Designing a nanobody against S-adenosylmethionine tRNA ribosyltransferase

Our target is a bacterial S-adenosylmethionine tRNA ribosyltransferase, possibly just one domain of it: MADPTPERIAEVLRARLARGTSACPSEIARALRPRGWRPLMDPVREVAARLAERGELEVTQRGEPVDPARARGPVRYRRAKPGGGPPG

Our starting nanobody, numbered sequentially along the chain, is: QVQLQESGGGLVQPGGSLRLSCAASGRKISGNFVSWFRQAPGKEREFVAVAFRSPDVAFYADSVQGRFTVSRDDAKNTVYLQMNSLKPEDTAVYYCAIENFEPPFGGPYYWGQGTQVTVSA

Predicted starting complex, target first:
Amino acid sequence: MADPTPERIAEVLRARLARGTSACPSEIARALRPRGWRPLMDPVREVAARLAERGELEVTQRGEPVDPARARGPVRYRRAKPGGGPPG
Amino acid sequence: QVQLQESGGGLVQPGGSLRLSCAASGRKISGNFVSWFRQAPGKEREFVAVAFRSPDVAFYADSVQGRFTVSRDDAKNTVYLQMNSLKPEDTAVYYCAIENFEPPFGGPYYWGQGTQVTVSA
């Protein structure tokens, strides 16, 4: 079983989001470890936020991009479009 | 220029403890993930622990879970690895690394020089 390093978490995030659907943090955590996934929730959020800062994914609520640092409540992740996404 | 310097290694008896430090210069650890790896003679380098950006978020290899604790002090630009209940199997050179998230993901880490930990009766 590969260790859930930041690199591994990012790999799983990218692979999951390449399917063209959004994912929540728990889906990513469970893909990394089907049992004992809850301790991975915050690591997943940390990596996702970092990837969002680089423009690789978007953090969304109710289908709209949000700032991960300001978001309250459940979020979903989706692949970012080239050029920074739809509102531009 | 990013530089990392590990310290705190040494010779310790089984069951003993050591605290490693990883002091960074040229880049703030604030906002970055800092990982610990180790390499025993004749083995590939293996993951030990990672300190995420939030002080309460960390993750550990199964072999060290419950015995090692990683922490960070952003004001001192330093990450620590507290190693308790040490075993001969923990003998290795320990390295800290700052993950570089430039494309492609998993690009070059910035690595320290390493500090030797030897656990022997």

Every structure and binding outcome here is a computational prediction, untested by experiment.

We begin with F33L, F105R and G106A, which together come out behind the starting design in the prediction. In CDR1, the binder's F33 lies against target P6, E46, V47 and R50, whereas leucine reaches only P6. In CDR3, arginine gives up F105's contacts with target P6, A10 and L51, while A106 settles against target E7. Lost hydrophobic packing is a plausible cause, though we cannot assign it to one mutation.

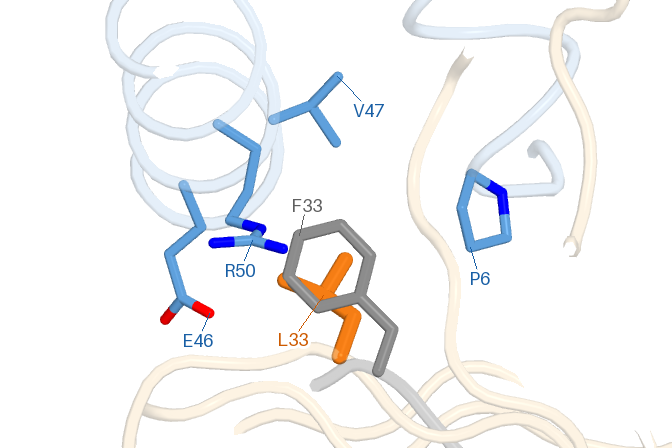
F33L beside target P6, E46, V47 and R50, with the old side chain gray, the new one orange and target residues blue. Each close-up shows one of several predicted models, with close polar atoms joined by dashes; the description keeps to bonds found in a majority of the models.

Next, F101I alone gives a predicted gain and becomes the running best. The CDR3 phenylalanine rests on target R50 and R54. Isoleucine keeps R50 but also meets target P6 and A10, and the backbone hydrogen bond moves from target R54 to R14. The compact, branched side chain seems to fit better between the target's helices.

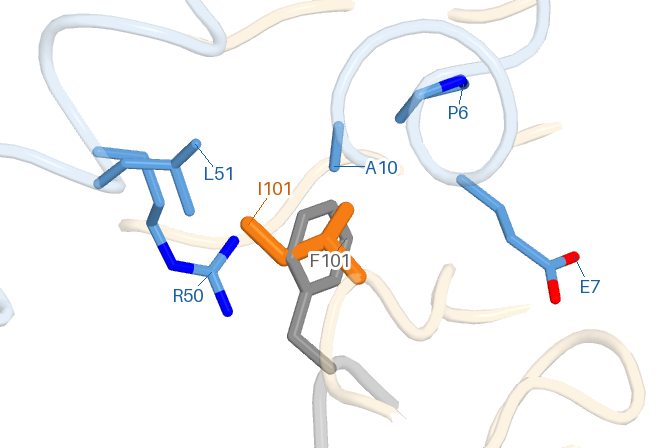
F101I, with the old binder overlaid on the new pose, near target P6, A10, R50 and L51.

On that background, S54R, A58T and F105G are favored by the calculation, and we carry all three forward. In CDR2, the binder's new R54 trades serine's side-chain hydrogen bond to target E46 for packing, keeping the backbone bond. Position 58 still only grazes target P43, and glycine drops the contacts F105 was by now making with target E7 and E11. A positive charge may suit the acidic surface near E46, but the credit belongs to the set.

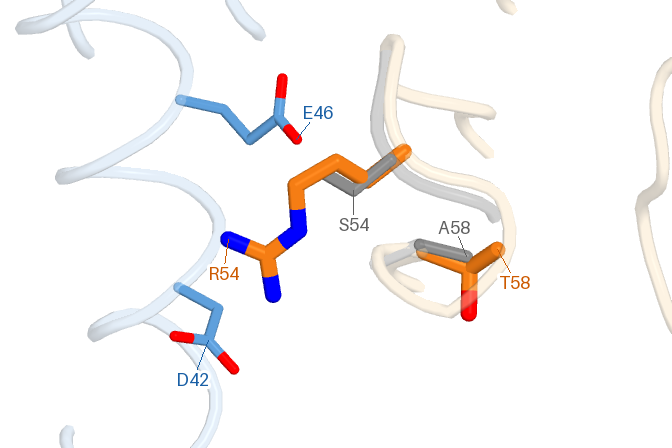
S54R and A58T with target D42 and E46.

Now take R53Y, F59D and E102W: a large predicted loss, with no dependable binding pose. In the running best, the binder's R53 forms salt bridges with target E46 and E53, its F59 covers target P4, R33, P39 and L40, and its E102 pairs with target R54. This variant removes those charge pairs and puts an acid on a largely nonpolar patch. Any of these could be responsible.

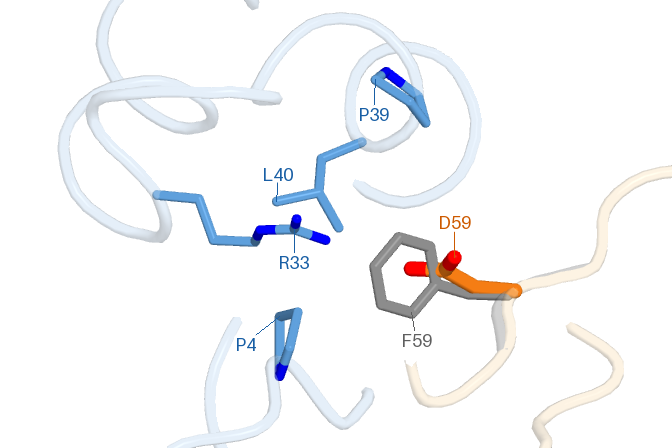
F59D, overlaid on the earlier pose, with target P4, R33, P39 and L40.

F52G is computed to be highly unfavorable, and again the complex cannot be placed reliably. This CDR2 ring spans target P6, I9, P43 and E46, bridging two helices. Glycine presumably leaves a hole there and may loosen the loop as well.

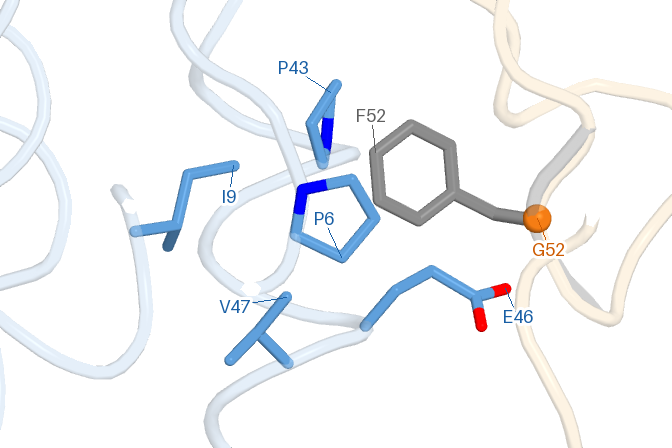
F52G, overlaid on the earlier pose, with target P6, I9, P43 and E46.

With E102G, the prediction is essentially unchanged, so we keep the running best. The salt bridge to target R54 disappears, while a backbone hydrogen bond to target R14 passes from binder residue 101 to 102. Apparently this charge pair is dispensable, or the loop compensates for it.

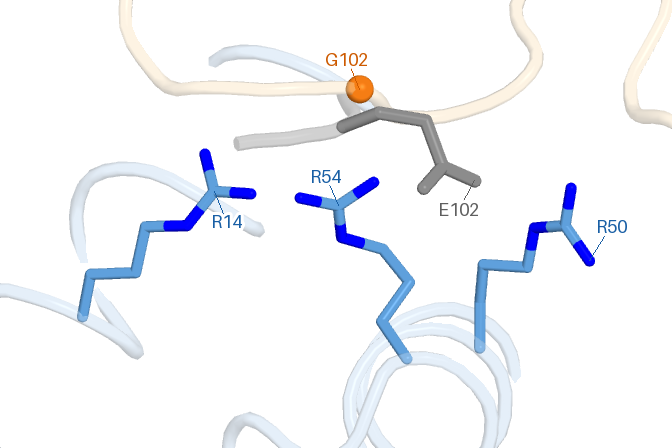
E102G with target R14, R50 and R54.

The combination G31T, P103S and G106A comes out ahead in the prediction and takes over as the running best. Neither T31 nor S103 holds a lasting contact, although the proline had rested against target R14, and A106 only brushes target E7. Elsewhere, binder R54 gains a salt bridge to target D42, and binder G105 a backbone hydrogen bond to E7, while binder E102 loses its bridge to target R54. The benefit may be indirect, through loop shape.

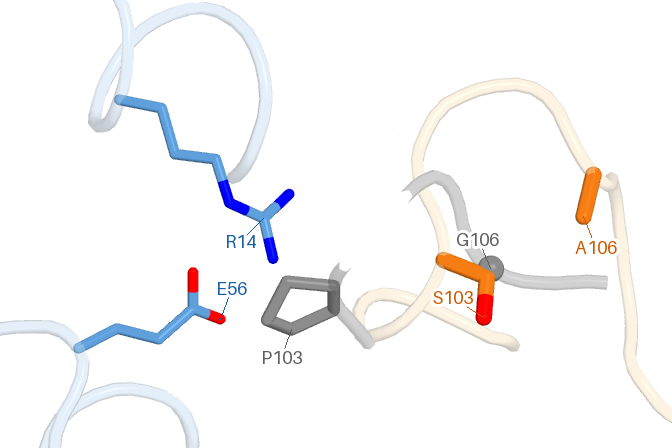
P103S and G106A with target R14 and E56.

For R53G, the calculation returns a large loss. The binder's salt bridges to target E46 and E53 vanish, along with the backbone hydrogen bond to E46. The pose shifts, and binder R54 and E102 lose their pairings with target D42 and R50. This arginine appears to help hold the surrounding interface in register.

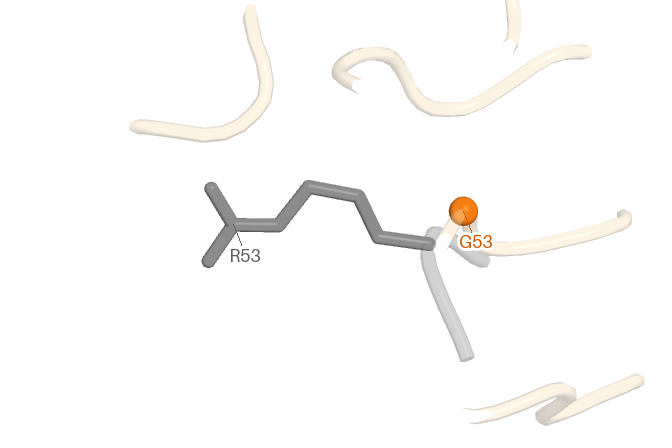
R53G, with the old binder overlaid on the new pose.

V50A, F52W and F59E are strongly disfavored by the calculation, which finds no convincing pose. The binder's V50 and F52 both sit against target P6, and F59 against target P4, R33 and L40. Shrinking one side chain, enlarging its neighbor and charging the third probably spoils this nonpolar surface, though their effects cannot be separated.

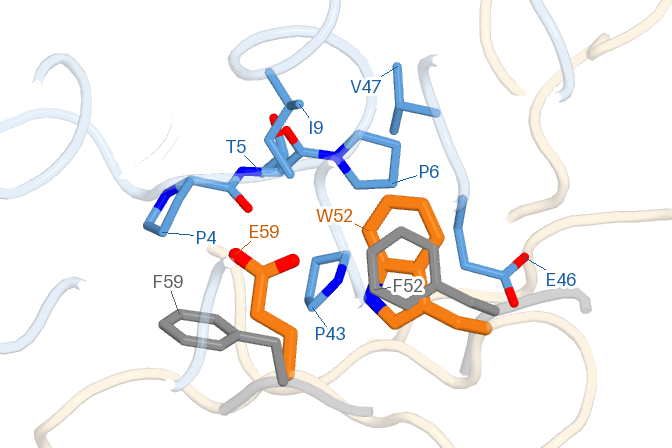
F59E and F52W, overlaid on the earlier pose, with target P4, P6, I9, P43 and E46.

R53K, F59M and Y109F finish about level in the prediction and are not adopted. Lysine keeps the salt bridge to target E53 and the backbone bond to E46, though not the bridge to E46. Methionine retains target P4 and L40, lets go of R33, and adds T5, I9 and P43. Position 109 was hardly engaged to begin with. Preserving positive charge at 53 and nonpolar character at 59 seems tolerable, at least in combination.

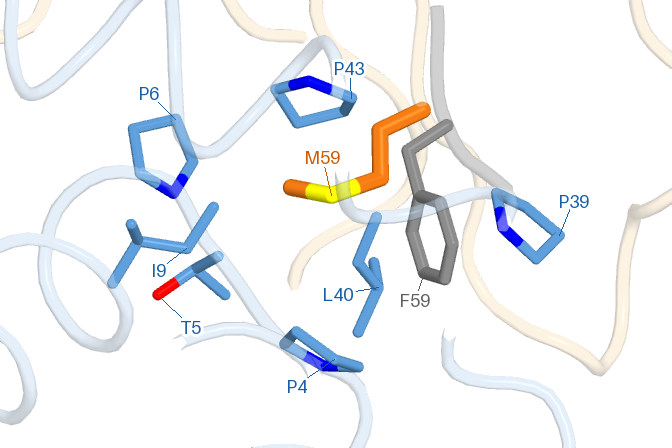
F59M with target P4, T5, I9, L40 and P43.

S35I, R53E and V57H fall far behind in the prediction. The binder's new glutamate finds a salt bridge with target R50, but sits close to the like charge of target E46. Histidine hydrogen bonds to E46 while giving up valine's packing against target P43 and E46, and I35 gains contact with target P6. Charge reversal is a reasonable suspect, and the new contacts evidently do not rescue the variant.

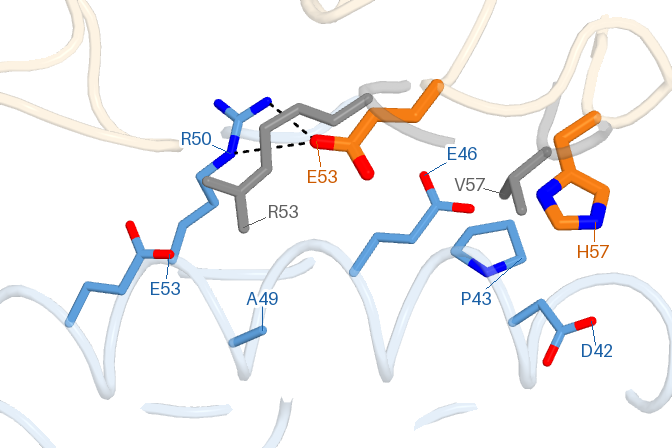
R53E and V57H with target D42, P43, E46, R50 and E53.

What about F33L by itself? It produces a large predicted loss. As before, leucine holds target P6 but misses E46, V47 and R50, and here binder R53 also loses its bonds to E46. The broad ring seems both to fill this space and to support the neighboring polar contacts.

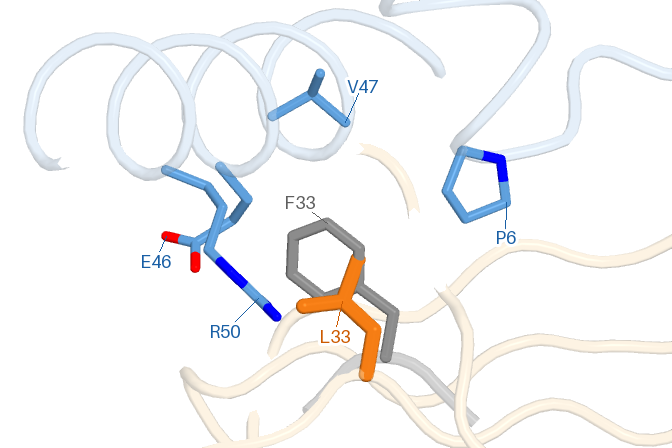
F33L with target P6, E46, V47 and R50.

R53H is computed to be unfavorable. Histidine preserves the backbone hydrogen bond to target E46 but forms no salt bridge with E46 or E53. Shorter and mostly uncharged, it is probably a poor substitute for arginine, although it costs less than glycine did.

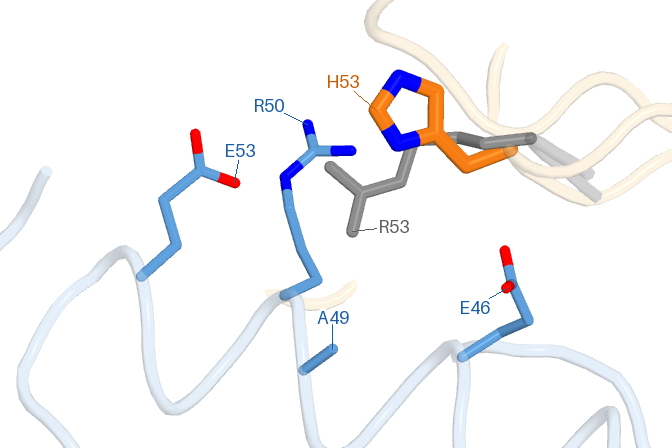
R53H with target E46, A49, R50 and E53.

The calculation disfavors I101Y. In the running best, isoleucine nestles among target P6, A10, V47, R50 and L51, with a backbone bond to R14. Tyrosine leaves all of that and rests on target R54, much as the original phenylalanine did. Both results suggest that an aromatic ring here fits poorly into the hydrophobic pocket.

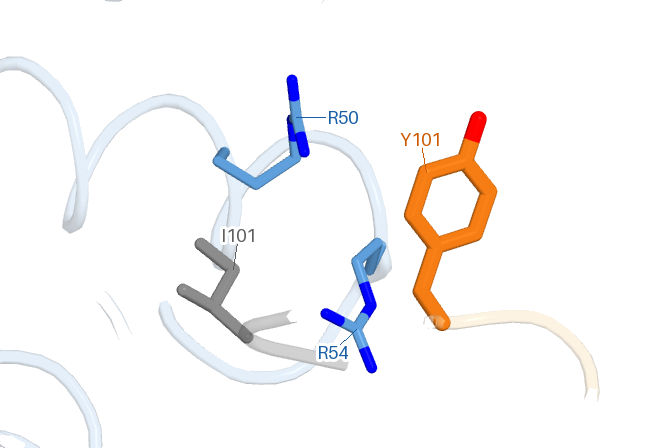
I101Y, with the old binder overlaid on the new pose, beside target R50 and R54.

F33W, R53Y and R54K bring a steep predicted loss and no trustworthy pose. All three original binder residues contact target E46, so this variant disturbs that site from several sides. Tryptophan may crowd it and tyrosine cannot form salt bridges, but we learn little about lysine on its own.

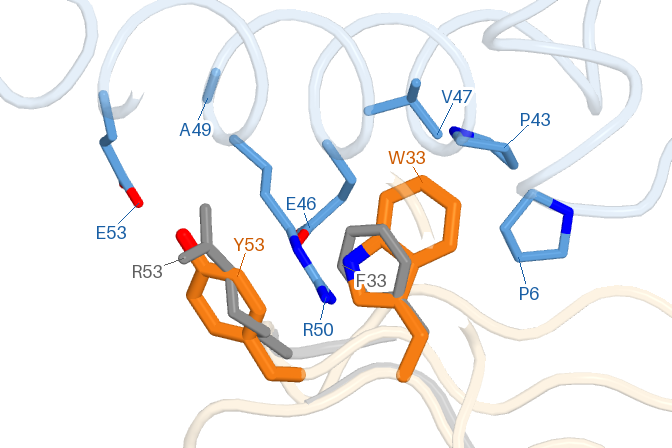
F33W and R53Y, overlaid on the earlier pose, with target P6, E46, V47, R50 and E53.

V57F, F59Y and N100S come out well behind in the prediction. Tyrosine keeps F59's contacts and adds a hydrogen bond to target R33, while position 100 loses only a glancing touch with target E7. F57, however, retains target D42 but not P43 or E46, and binder R54 loses its hold on D42 and E46. Bulk at 57 may displace that arginine, though this variant does not isolate the effect.

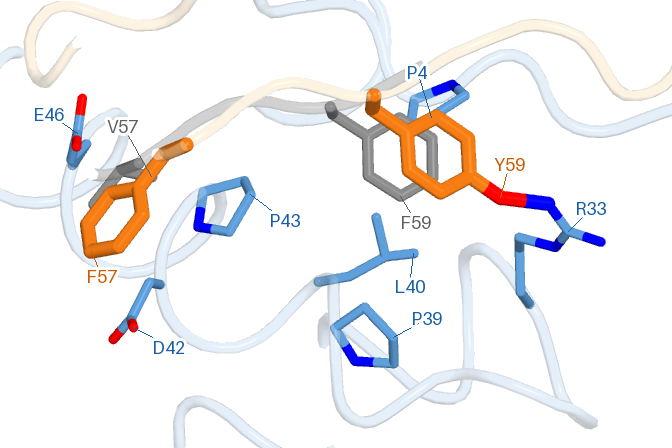
F59Y and V57F with target P4, R33, L40, D42, P43 and E46.

With R53W, V57I and E102D, the result is computed to be very unfavorable, and the pose is unresolved. Two mutations are conservative, while tryptophan removes the charge facing target E46 and E53. That would fit the other results at binder position 53, but we have no reliable contacts to check.

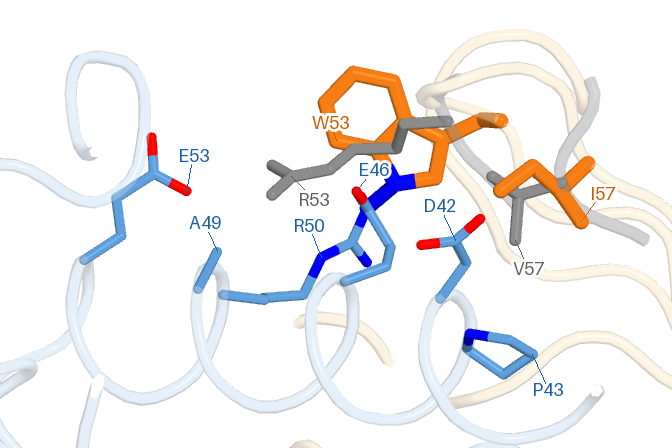
R53W and V57I, overlaid on the earlier pose, with target D42, P43, E46 and E53.

F33Y, R54S and I101L are heavily disfavored by the calculation, leaving the binder's placement uncertain. They add a hydroxyl to the ring beside target V47, remove the charge paired with target D42, and change the branching in the pocket by target A10. Each looks modest, and we cannot tell which matters most.

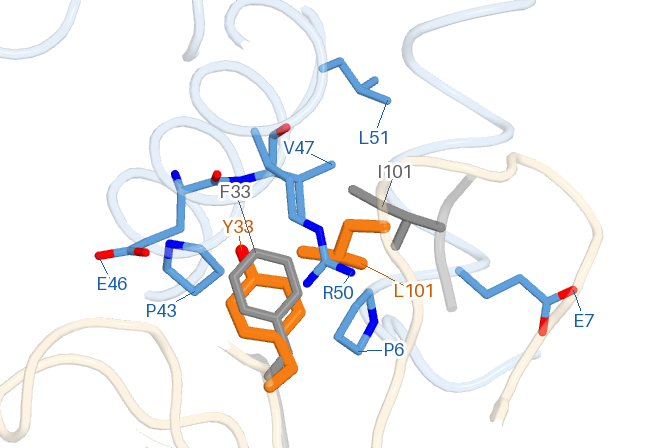
I101L and F33Y, overlaid on the earlier pose, with target P6, E46, V47, R50 and L51.

E102D makes no appreciable difference to the prediction, and the running best stands. Aspartate keeps the salt bridge to target R50 and adds one to target R54, while binder R53 loses its bridge to target E46. As with glycine, changing the charge pairs at this position has little net effect.

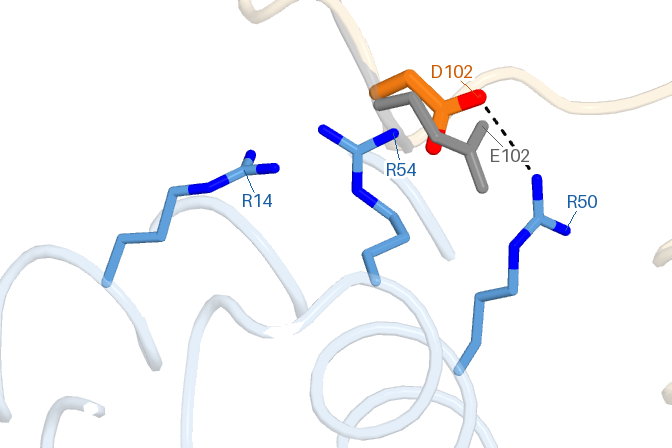
E102D with target R14, R50 and R54.

The best design overall therefore carries G31T, S54R, A58T, F101I, P103S, F105G and G106A. It comes out far ahead of the start in the prediction, with a confidently modelled interface, and its sequence is: QVQLQESGGGLVQPGGSLRLSCAASGRKISTNFVSWFRQAPGKEREFVAVAFRRPDVTFYADSVQGRFTVSRDDAKNTVYLQMNSLKPEDTAVYYCAIENIESPGAGPYYWGQGTQVTVSA

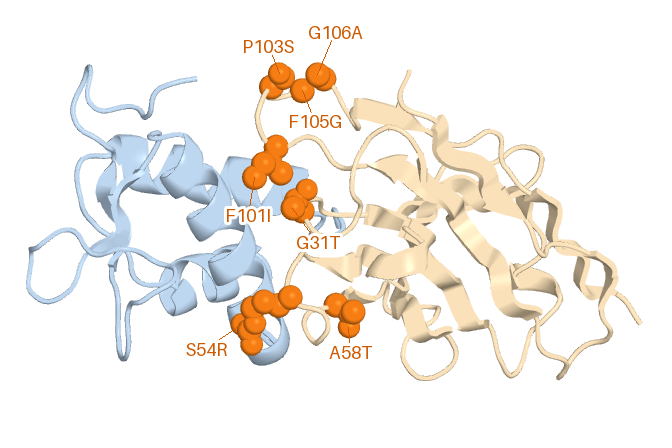
The final complex, with the target pale blue, the binder pale orange and side chains that differ from the start as orange spheres.

So what does this target want? The predictions favor a closely fitted hydrophobic core around target P6 and the helix carrying P43, V47 and L51. On the binder, that means phenylalanine at 33 and 52, and isoleucine rather than an aromatic ring at 101. Valines at 50 and 57 and a sizeable nonpolar residue at 59 complete the surface, though we see these changed only in combinations.

Beside that core, the predictions favor positive charge toward target D42, E46 and E53. The evidence is strongest for arginine at binder position 53, where lysine may also serve, and less direct for arginine at 54. Binder position 102 is forgiving, and the tip of CDR3 does well with small residues. The calculations argue against shrinking the core phenylalanines or removing the charge at 53 and, more tentatively, against bulk at 57 or an acid at 59.